Researcher: The target is the T9SS C-terminal target domain-containing protein from Mariniphaga sediminis, possibly one domain of it: MVFFSSASQKIQMRANDQDGTMAVSLFSPGGQLVRQNTLRSTGRNGLVDIFCTRGLSPGLYLVAIEMEKEIQCSKIVIFK
The binder is a nanobody, and this is its starting sequence: DVQLVESGGGLVQPGGSLRLSCAASGDIRSFNALGWYRQAPGKQRELVATINSAGSTQYADSVKGRFTISRDNAKNTVYLQMNSLRPEDTAVYYCNALRLVSMSRLKRYWGQGTLVTVSS

Predicted structure:
Amino acid sequence: MVFFSSASQKIQMRANDQDGTMAVSLFSPGGQLVRQNTLRSTGRNGLVDIFCTRGLSPGLYLVAIEMEKEIQCSKIVIFK
Amino acid sequence: DVQLVESGGGLVQPGGSLRLSCAASGDIRSFNALGWYRQAPGKQRELVATINSAGSTQYADSVKGRFTISRDNAKNTVYLQMNSLRPEDTAVYYCNALRLVSMSRLKRYWGQGTLVTVSS
């Protein structure tokens, strides 16, 4: 659902159903918060850009996506 | 279980200053990030400022240069110094903490909020 696109240097997700606010957080391998954003979901299917990865070192990161009723965490590998 | 209690809200004139405090029931060094959010009537809750465990801060563009987040680990308290306040800063301000429980689990804690009204 959440993935890294090396072609665009973006972390993206497939939006699926909810119109509402998402809080998204990106943590470094050491557990430091390095990016945070608030996005509005339109409830439409499609790809949503949640973070630009420019300026981030390659490695394993944690992406947390928070909606009203649930938190989803995904590990992603960023590379250049 | 962690509790966060905000204080310091109130009525202030435009151009004024206010300092918000957030007292935590646990050791704030255990959180990966601490922050302040705000919600104006009829608006969605928005990020105002964050401070991570390394002391690095981030601010919303609308408050940069006017607001300062800080933390006092000995007092388990997070502060938001708000200067040059504007009517559009009127909102309920919420303290927030993030803890990364594992590489696949995150917990977020919220305070009850403190109202800030900027009005002549």
Numbers run sequentially along each chain, so they don't follow an antibody numbering scheme. Where does the binder sit?

Modeller: On a mostly greasy patch of the target. Phe27, Leu62, Ala64 and Ile71 lie in strands, with Glu66 and Lys75 adding charge, and a loop carries Pro29, Gly31, Gln32 and Leu33. In the starting model, the binder's CDR3 covers the strands: Leu100 rests on Leu62, Leu106 on Phe27, Ala64, Glu66 and Ile71, and Arg108 forms a salt bridge with Glu66. CDR1 and CDR2 face the loop, where Asn32 hydrogen-bonds to the backbone of Gly31 and Asn52 to that of Leu33. Both the structures and the verdicts on binding are computed, the verdicts coming from how the modelled interfaces rate; nothing here is measured.

Researcher: Trial 1 makes one change in CDR3, Met103 to Val. What happens?

Modeller: It is predicted to bind about as well as the starting design, which stays the current lead. Met103 lies against the target's Lys75. The model doesn't place Val103 reliably, so its contacts are unknown. One possible reason for the small effect is that both side chains are nonpolar and Met103 has only that one close partner here.

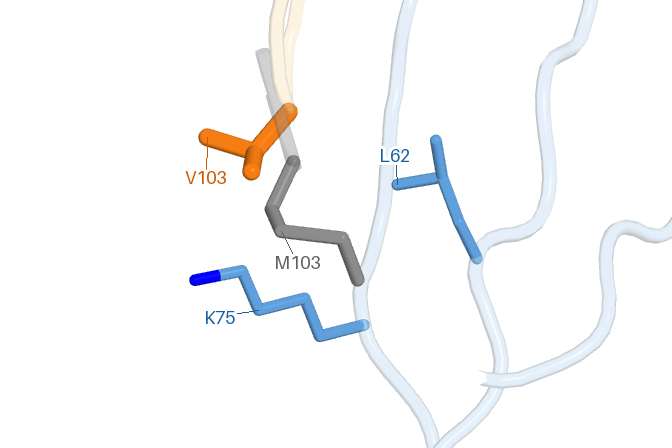
Met103 to Val in close-up, with the old side chain in gray, the new one in orange, and the target's Leu62 and Lys75 in blue. The close-ups each come from a single predicted structure, whose polar contacts are dashed; a bond that most other predictions lack is treated as absent in the text.

Researcher: Trial 2 moves to CDR2, with Ala54 to Gly.

Modeller: Again there is no real difference in predicted binding, and the current lead is unchanged. Ala54 only grazes the target's Gln32, and Gly54 has no dependable placement. Removing a single methyl group from a spot with so little contact probably costs little.

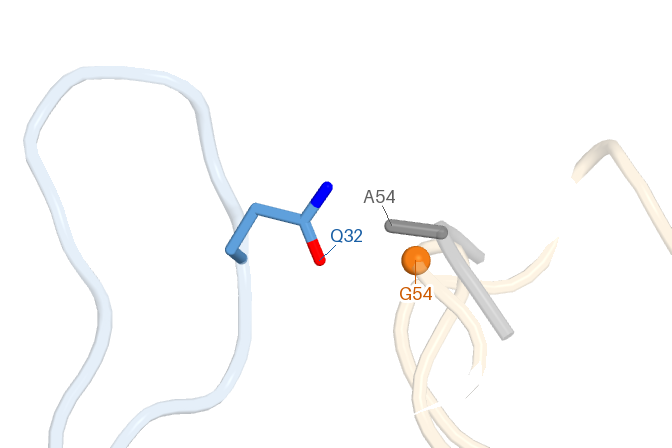
Ala54 to Gly in close-up, beside the target's Gln32.

Researcher: Trial 3 combines four changes: Ala54 to Gly and Gln58 to Leu in CDR2, and Leu98 to Val and Ser102 to Asn in CDR3.

Modeller: Together they are predicted to bind better, and all four carry forward in the new current lead. Gln58 had only brushed Val34, Arg35 and Gln36, whereas Leu58 settles against the target's Leu33. Val98 now rests on Phe27, which Leu98 merely grazed. Gly54 still skims Gln32, and Asn102 lightly touches Lys75. Nearby, Thr50 gains contact with Leu33 and Asn52 with Gln32, while Leu106 loses Glu66. Greasy side chains meeting Leu33 and Phe27 may help, but the gain can't be divided among the changes.

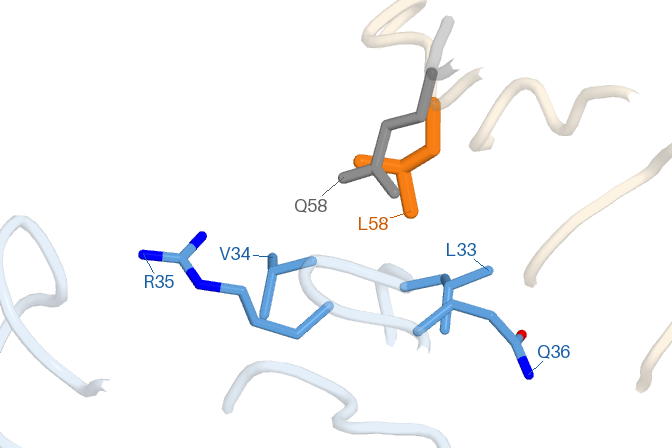
Gln58 to Leu in close-up, with the target's Leu33, Val34, Arg35 and Gln36.

Researcher: Trial 4 replaces a charged CDR3 residue: Arg108 to Ser.

Modeller: This is predicted to bind worse, so Arg108 stays. In the current lead, it lies along the target's Glu66 and forms a salt bridge with it. The model finds no reliable position for Ser108. The likely reason is charge: serine is neutral and can't form that salt bridge.

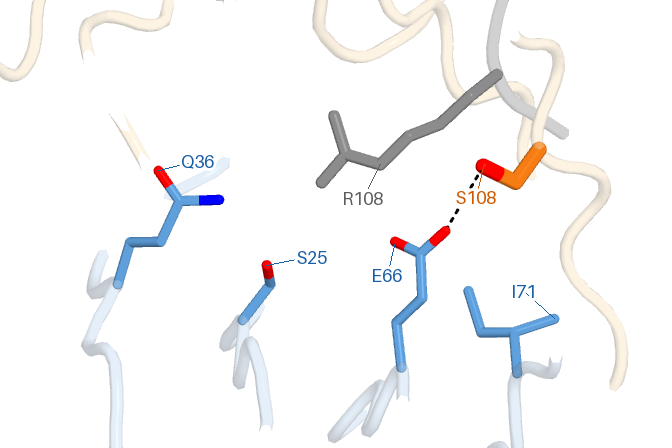
Arg108 to Ser in close-up, with the target's Ser25, Gln36, Glu66 and Ile71.

Researcher: Trial 5 pairs Asn52 to Arg in CDR2 with Ser104 to Thr in CDR3.

Modeller: The pair is predicted to bind far worse, and neither change is kept. Asn52 sits against Gln32, hydrogen-bonds with it, and also reaches the backbone of Leu33. Ser104 only skims Leu62, Cys73 and Lys75. Neither replacement is placed with confidence. Arginine is much larger than asparagine and charged, which may suit this spot poorly, though the pair doesn't show which change does the harm.

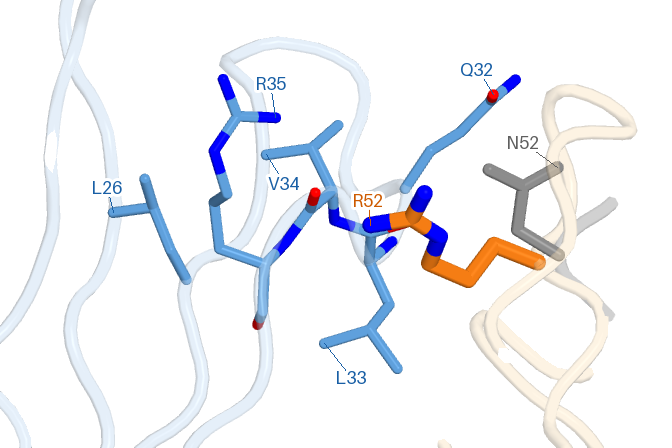
Asn52 to Arg, laid onto the earlier design's pose, near the target's Leu26, Gln32, Leu33, Val34 and Arg35.

Researcher: Trial 6 changes two leucines, Leu58 to Thr in CDR2 and Leu100 to Ile in CDR3.

Modeller: Predicted binding gets worse, and both leucines remain. Leu58 covers the target's Leu33, while Leu100 touches Phe27, Gly31 and Leu62. The model is unsure where either new side chain goes. Threonine is smaller and more polar than leucine, so it may cover Leu33 less well, but this trial alone can't separate the two changes.

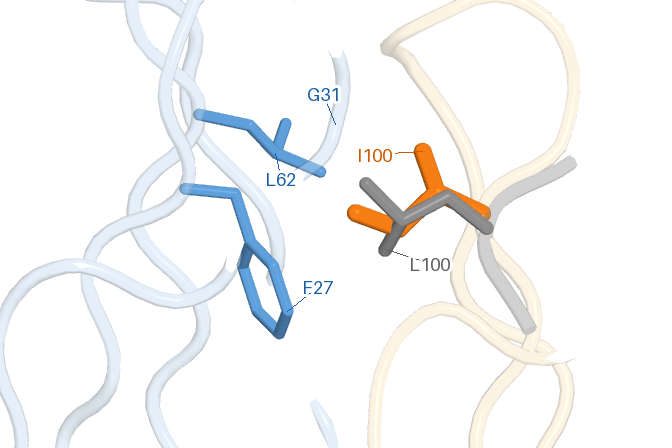
Leu100 to Ile in close-up, with the target's Phe27, Gly31 and Leu62.

Researcher: Trial 7 tests Ser53 to His in CDR2 together with Leu100 to Asn in CDR3.

Modeller: These two are predicted to bind far worse, and the current lead stands. Ser53 makes only slight contact with Gln32, but Leu100 lies on Phe27, Gly31 and Leu62. Neither His53 nor Asn100 gets a trustworthy position. A polar asparagine facing Phe27 and Leu62 is a plausible cause, though His53 can't be cleared.

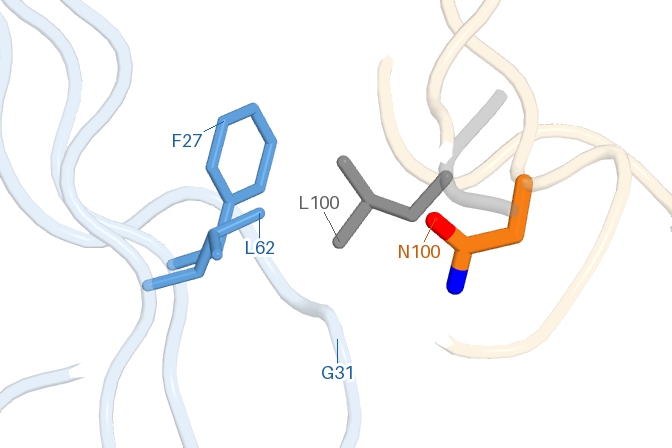
Leu100 to Asn, laid onto the earlier design's pose, with the target's Phe27, Gly31 and Leu62.

Researcher: Trial 8 is a single change in CDR1, Asn32 to Tyr.

Modeller: It is predicted to bind far worse, and with only one change the loss belongs to Tyr32. Asn32 sits on the target's Gly31 and its side chain hydrogen-bonds to the backbone there. The model can't settle Tyr32. Its bulk is probably hard to fit so close to the loop. Asn32 stays.

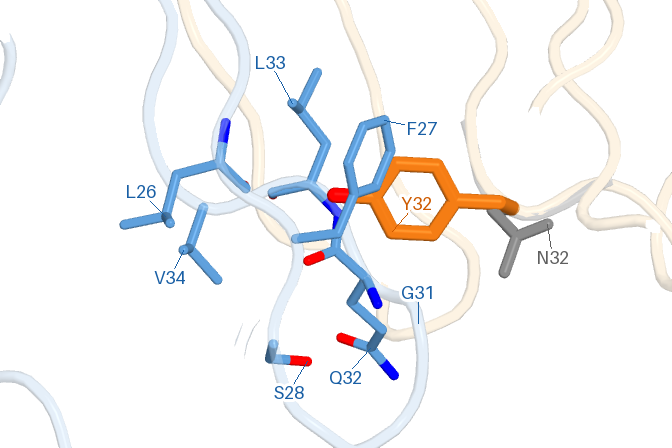
Asn32 to Tyr, laid onto the earlier design's pose, near the target's Leu26, Phe27, Ser28, Gly31, Gln32, Leu33 and Val34.

Researcher: Trial 9 goes to a CDR3 residue with no steady target contact: Val101 to Pro.

Modeller: This one is predicted to bind better, and Pro101 joins the current lead. Like Val101, it has no steady contact with the target. The only shift is elsewhere: Asn52 now rests on Leu33 as well as Gln32, but loses its hydrogen bond to Gln32. Those contacts don't explain the gain.

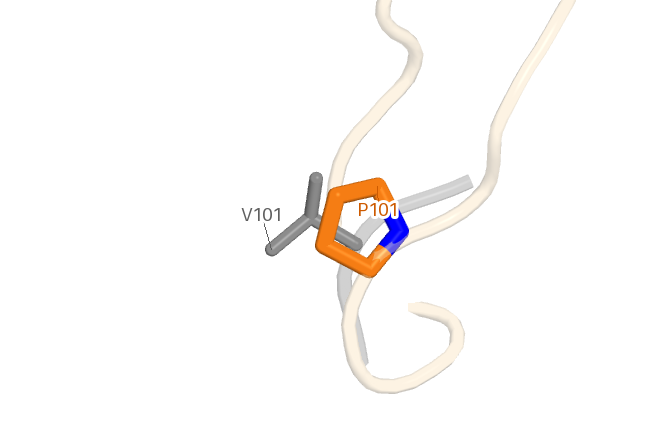
Val101 to Pro in close-up, with no target residue near enough to be drawn.

Researcher: Trial 10 makes four changes: Asn52 to Gln and Ser56 to Thr in CDR2, then Leu100 to Trp and Leu106 to Val in CDR3.

Modeller: The set is predicted to bind far worse, and none of it is kept. Asn52 holds Gln32 and Leu33, Leu100 covers Phe27, Gly31 and Leu62, and Leu106 lies on Phe27, Ala64, Glu66 and Ile71. Ser56 only grazes Gln32. None of the four replacements is placed reliably. Three well-used positions change size at once, which may be the trouble, but blame can't be assigned.

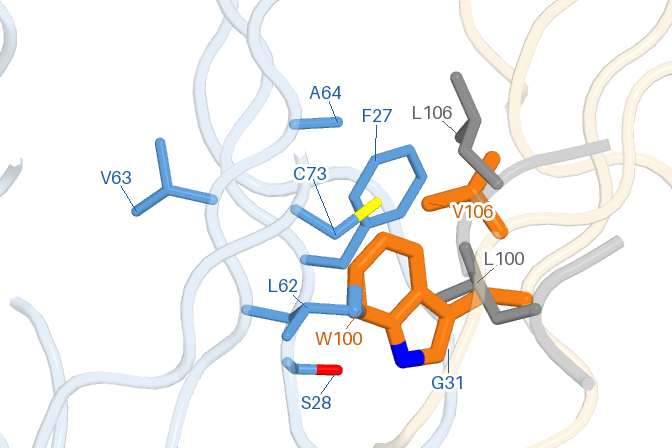
Leu100 to Trp and Leu106 to Val in close-up, with the target's Phe27, Ser28, Gly31, Leu62, Val63, Ala64 and Cys73.

Researcher: Trial 11 has Asn52 to Ile in CDR2 and Met103 to Leu in CDR3.

Modeller: Predicted binding falls far below the current lead, which is unchanged. Asn52 touches Gln32 and Leu33 and hydrogen-bonds to the Leu33 backbone. Met103 now lies against Pro29, Tyr61 and Leu62. Both new side chains lack a dependable position. Isoleucine has no polar group to replace that hydrogen bond, a likely part of the loss, though Leu103 may contribute.

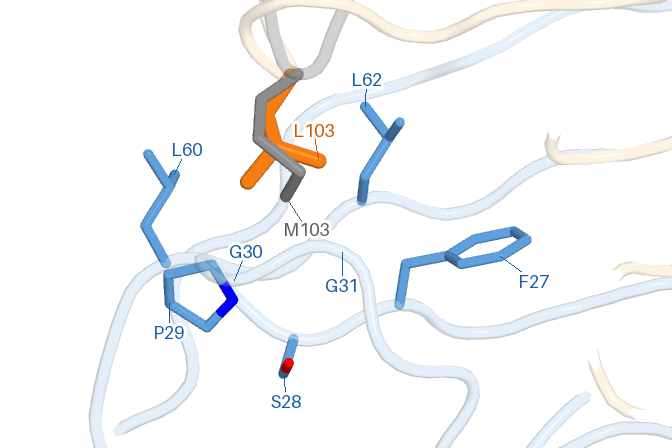
Met103 to Leu in close-up, with the target's Phe27, Ser28, Pro29, Gly30, Gly31, Leu60 and Leu62.

Researcher: Trial 12 stays in CDR3, with Met103 to Gln and Leu106 to Pro.

Modeller: It is predicted to bind far worse, so Met103 and Leu106 remain. Here the new contacts are visible. Gln103 merely skims Pro29, Gly30, Gly31, Leu62 and Lys75. Pro106 keeps Phe27, Ala64 and Ile71 but loses Glu66. Asn52 also loses its contact with Leu33, although Ala33 gains one there and Arg108 gains a hydrogen bond to Ser25. Polar glutamine may suit this greasy surface less than methionine, but the two changes share the result.

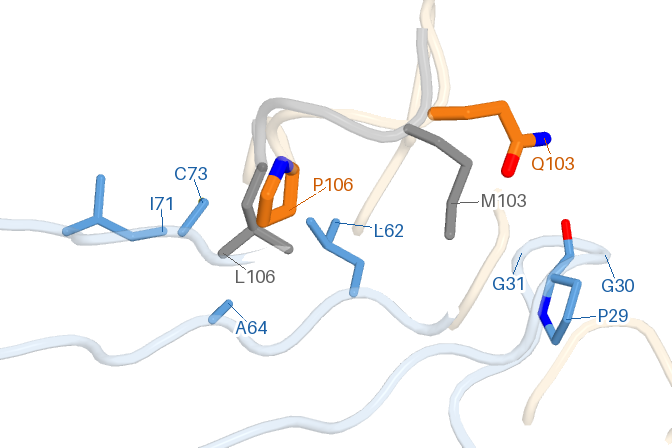
Leu106 to Pro and Met103 to Gln in close-up, with the target's Pro29, Gly30, Gly31, Leu62, Ala64, Ile71 and Cys73.

Researcher: Trial 13 changes Asn52 to Asp in CDR2, plus Leu100 to Gly, Ser104 to Thr and Arg105 to Pro in CDR3.

Modeller: This group is predicted to bind far worse and is dropped. Asn52 and Leu100 have the most to lose, the first at Gln32 and Leu33, the second at Phe27, Gly31 and Leu62. Ser104 and Arg105 only brush the target, both at Leu62 and Cys73, and Ser104 also at Lys75. No replacement has a clear placement. Glycine has no side chain to cover Phe27 and Leu62, which may matter, but four changes can't be untangled.

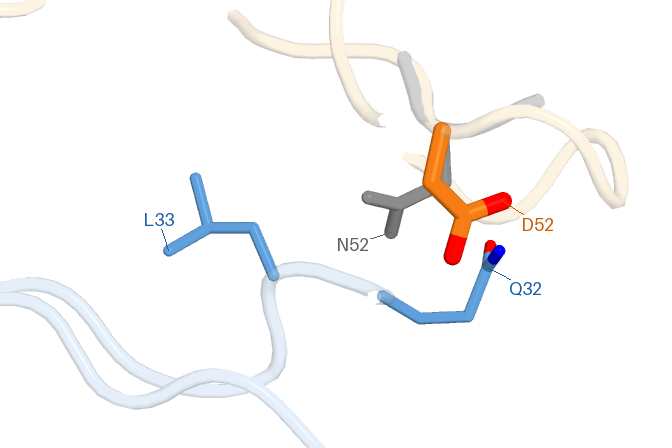
Asn52 to Asp, laid onto the earlier design's pose, with the target's Gln32 and Leu33.

Researcher: Trial 14 takes Leu100 to Ile by itself.

Modeller: Predicted binding is about level, so the current lead keeps Leu100. Ile100 touches the same three target residues, Phe27, Gly31 and Leu62, as expected of a greasy side chain of equal size. This also throws light on trial 6: Ile100 seems harmless alone, so Thr58 probably caused most of that loss, allowing for Pro101 having been added since.

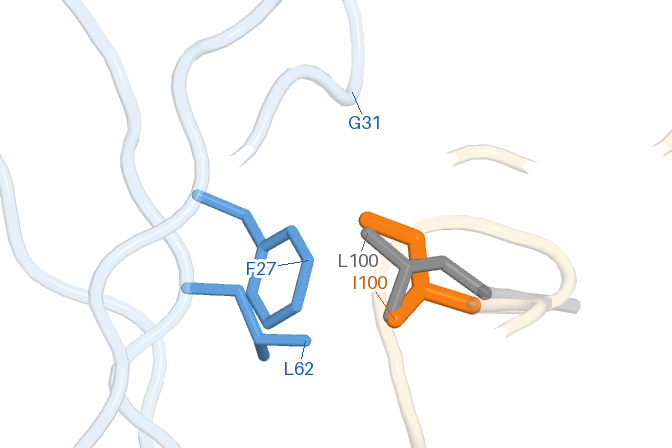
Leu100 to Ile in close-up, with the target's Phe27, Gly31 and Leu62.

Researcher: Trial 15 joins Asn32 to Gly in CDR1 with Leu100 to Thr in CDR3.

Modeller: The pair is predicted to bind better, and both changes enter the new current lead. Asn32's side-chain bond to the Gly31 backbone goes, and Gly32 instead bonds backbone to backbone with Leu33. Thr100 still lies on Phe27 and Leu62 but leaves Gly31. Ala33 gains contact with Leu33, the backbone of Ser53 bonds to Gln32, and Asn52 loses its contact with Leu33. Small glycine may let the chains sit closer, though the credit is shared.

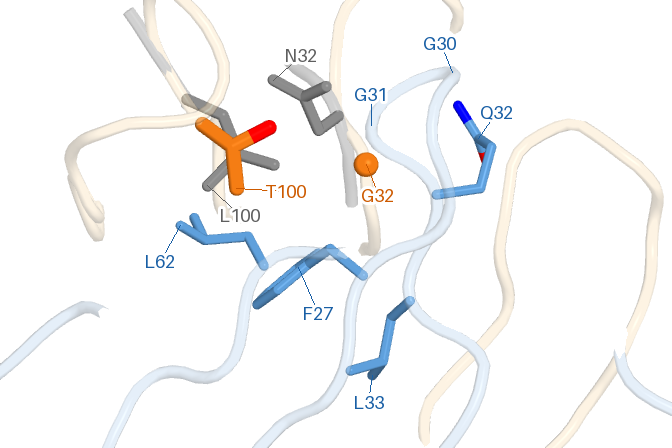
Leu100 to Thr and Asn32 to Gly in close-up, with the target's Phe27, Gly30, Gly31, Gln32, Leu33 and Leu62.

Researcher: Trial 16 pairs Ala33 to Gly in CDR1 with Val98 to Phe in CDR3.

Modeller: These are predicted to bind better, and both are carried forward. Ala33 had rested on Leu33, while Gly33 has no steady contact. Phe98 keeps Val98's contact with Phe27 and adds Leu33. Met103 also gains Phe27, and Gln44 gains Thr21. The backbone bonds from Gly32 to Leu33 and from Ser53 to Gln32 disappear. A large aromatic ring covering two greasy residues may outweigh those losses, but Gly33's share is unknown.

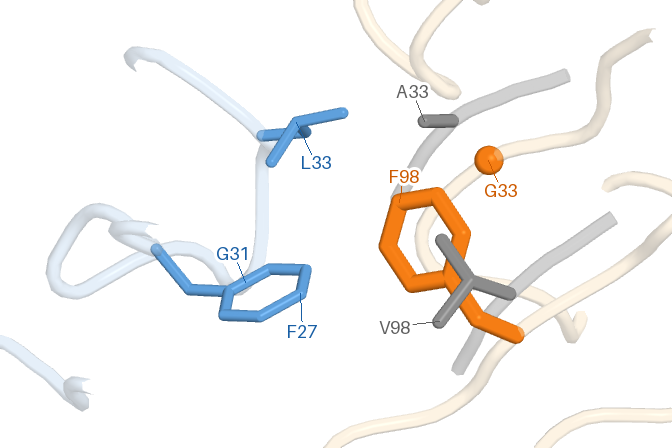
Val98 to Phe and Ala33 to Gly in close-up, with the target's Phe27, Gly31 and Leu33.

Researcher: Trial 17 makes two CDR2 changes, Asn52 to Leu and Ser56 to Asp.

Modeller: They are predicted to bind far worse, and the current lead holds. Asn52 again touches Gln32 and Leu33 and bonds to the Leu33 backbone, while Ser56 just grazes Gln32. Neither new residue is placed reliably. Leucine can't make Asn52's side-chain hydrogen bond, a likely factor, though Asp56 may add to the loss.

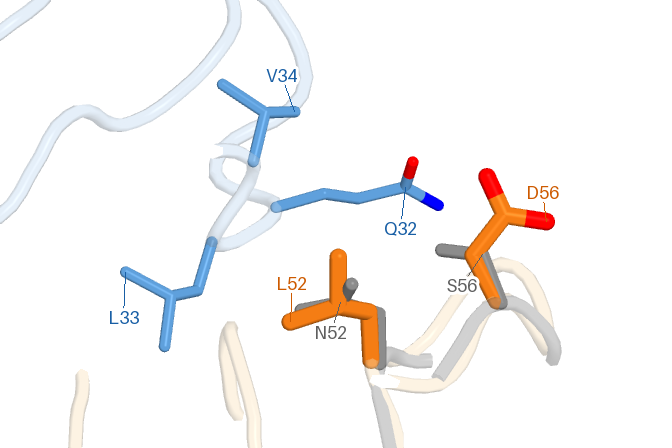
Asn52 to Leu and Ser56 to Asp, laid onto the earlier design's pose, with the target's Gln32, Leu33 and Val34.

Researcher: Trial 18 changes Phe98 to His and Met103 to Tyr, both in CDR3.

Modeller: Predicted binding is far worse, so Phe98 and Met103 stay. Phe98 covers Phe27 and Leu33, and Met103 covers Phe27, Pro29, Tyr61 and Leu62. The model can't position either replacement with confidence. Both are more polar than the residues they replace, which may suit this greasy area poorly. Their effects aren't separated.

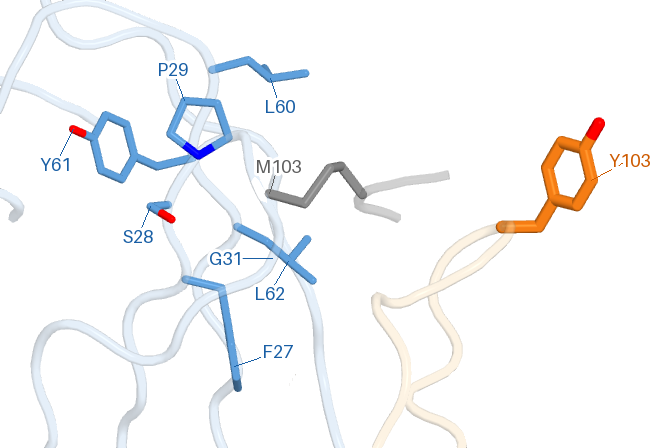
Met103 to Tyr, laid onto the earlier design's pose, with the target's Phe27, Ser28, Pro29, Gly31, Leu60, Tyr61 and Leu62.

Researcher: Trial 19 has Thr100 to Gly and Leu106 to Tyr, also in CDR3.

Modeller: The two are predicted to bind far worse and are not kept. Thr100 rests on Phe27 and Leu62, and Leu106 on Phe27, Ala64, Glu66 and Ile71. Neither newcomer has a firm placement. Gly100 loses its side chain and Tyr106 adds bulk, so either could upset the fit.

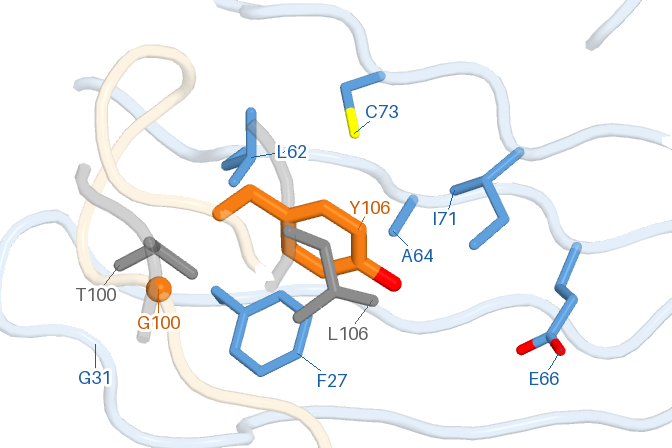
Leu106 to Tyr and Thr100 to Gly in close-up, with the target's Phe27, Gly31, Leu62, Ala64, Glu66, Ile71 and Cys73.

Researcher: Which design is best overall?

Modeller: The one from trial 16, predicted to bind far better than the start, with moderate confidence in its modelled interface. It carries Gly32, Gly33, Gly54, Leu58, Phe98, Thr100, Pro101 and Asn102: DVQLVESGGGLVQPGGSLRLSCAASGDIRSFGGLGWYRQAPGKQRELVATINSGGSTLYADSVKGRFTISRDNAKNTVYLQMNSLRPEDTAVYYCNAFRTPNMSRLKRYWGQGTLVTVSS

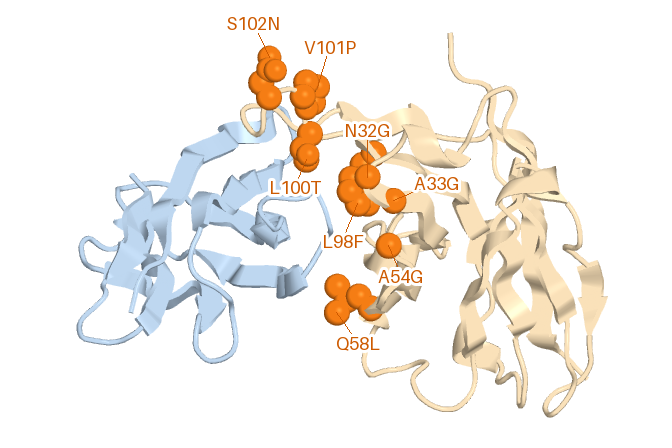
The whole final complex, with the target in pale blue, the binder in pale orange, and the side chains that differ from the start as orange spheres.

Researcher: So what does this target want from a binder?

Modeller: The predictions favor greasy side chains over the target's Phe27, Leu33 and Leu62, framed by a few precise polar contacts. Arg108 is the clearest of those: its positive charge pairs with Glu66, and serine alone in its place weakens predicted binding. Asn52 suits the Gln32 and Leu33 loop. Arginine, glutamine, isoleucine, aspartate and leucine all appear there in far worse designs, though always beside other changes.

In CDR3, Leu106 and Met103 look best left alone in the final design. Every replacement at 106 falls in a far worse combination, as does every one at 103 except valine, which was neutral in the starting design. Position 98 favors phenylalanine, and position 58 leucine over threonine. Position 100 accepts leucine, isoleucine or threonine, while asparagine, tryptophan and glycine appear only in far worse sets.

Position 32 should stay small: tyrosine alone is heavily penalized, and glycine is part of a gain. Pro101 helps on its own for reasons the contacts don't show. What to avoid, then, is bulk against the Gly31 loop, polar groups over the greasy patch, and the loss of Arg108's charge. Whether any of these designs truly binds remains unknown.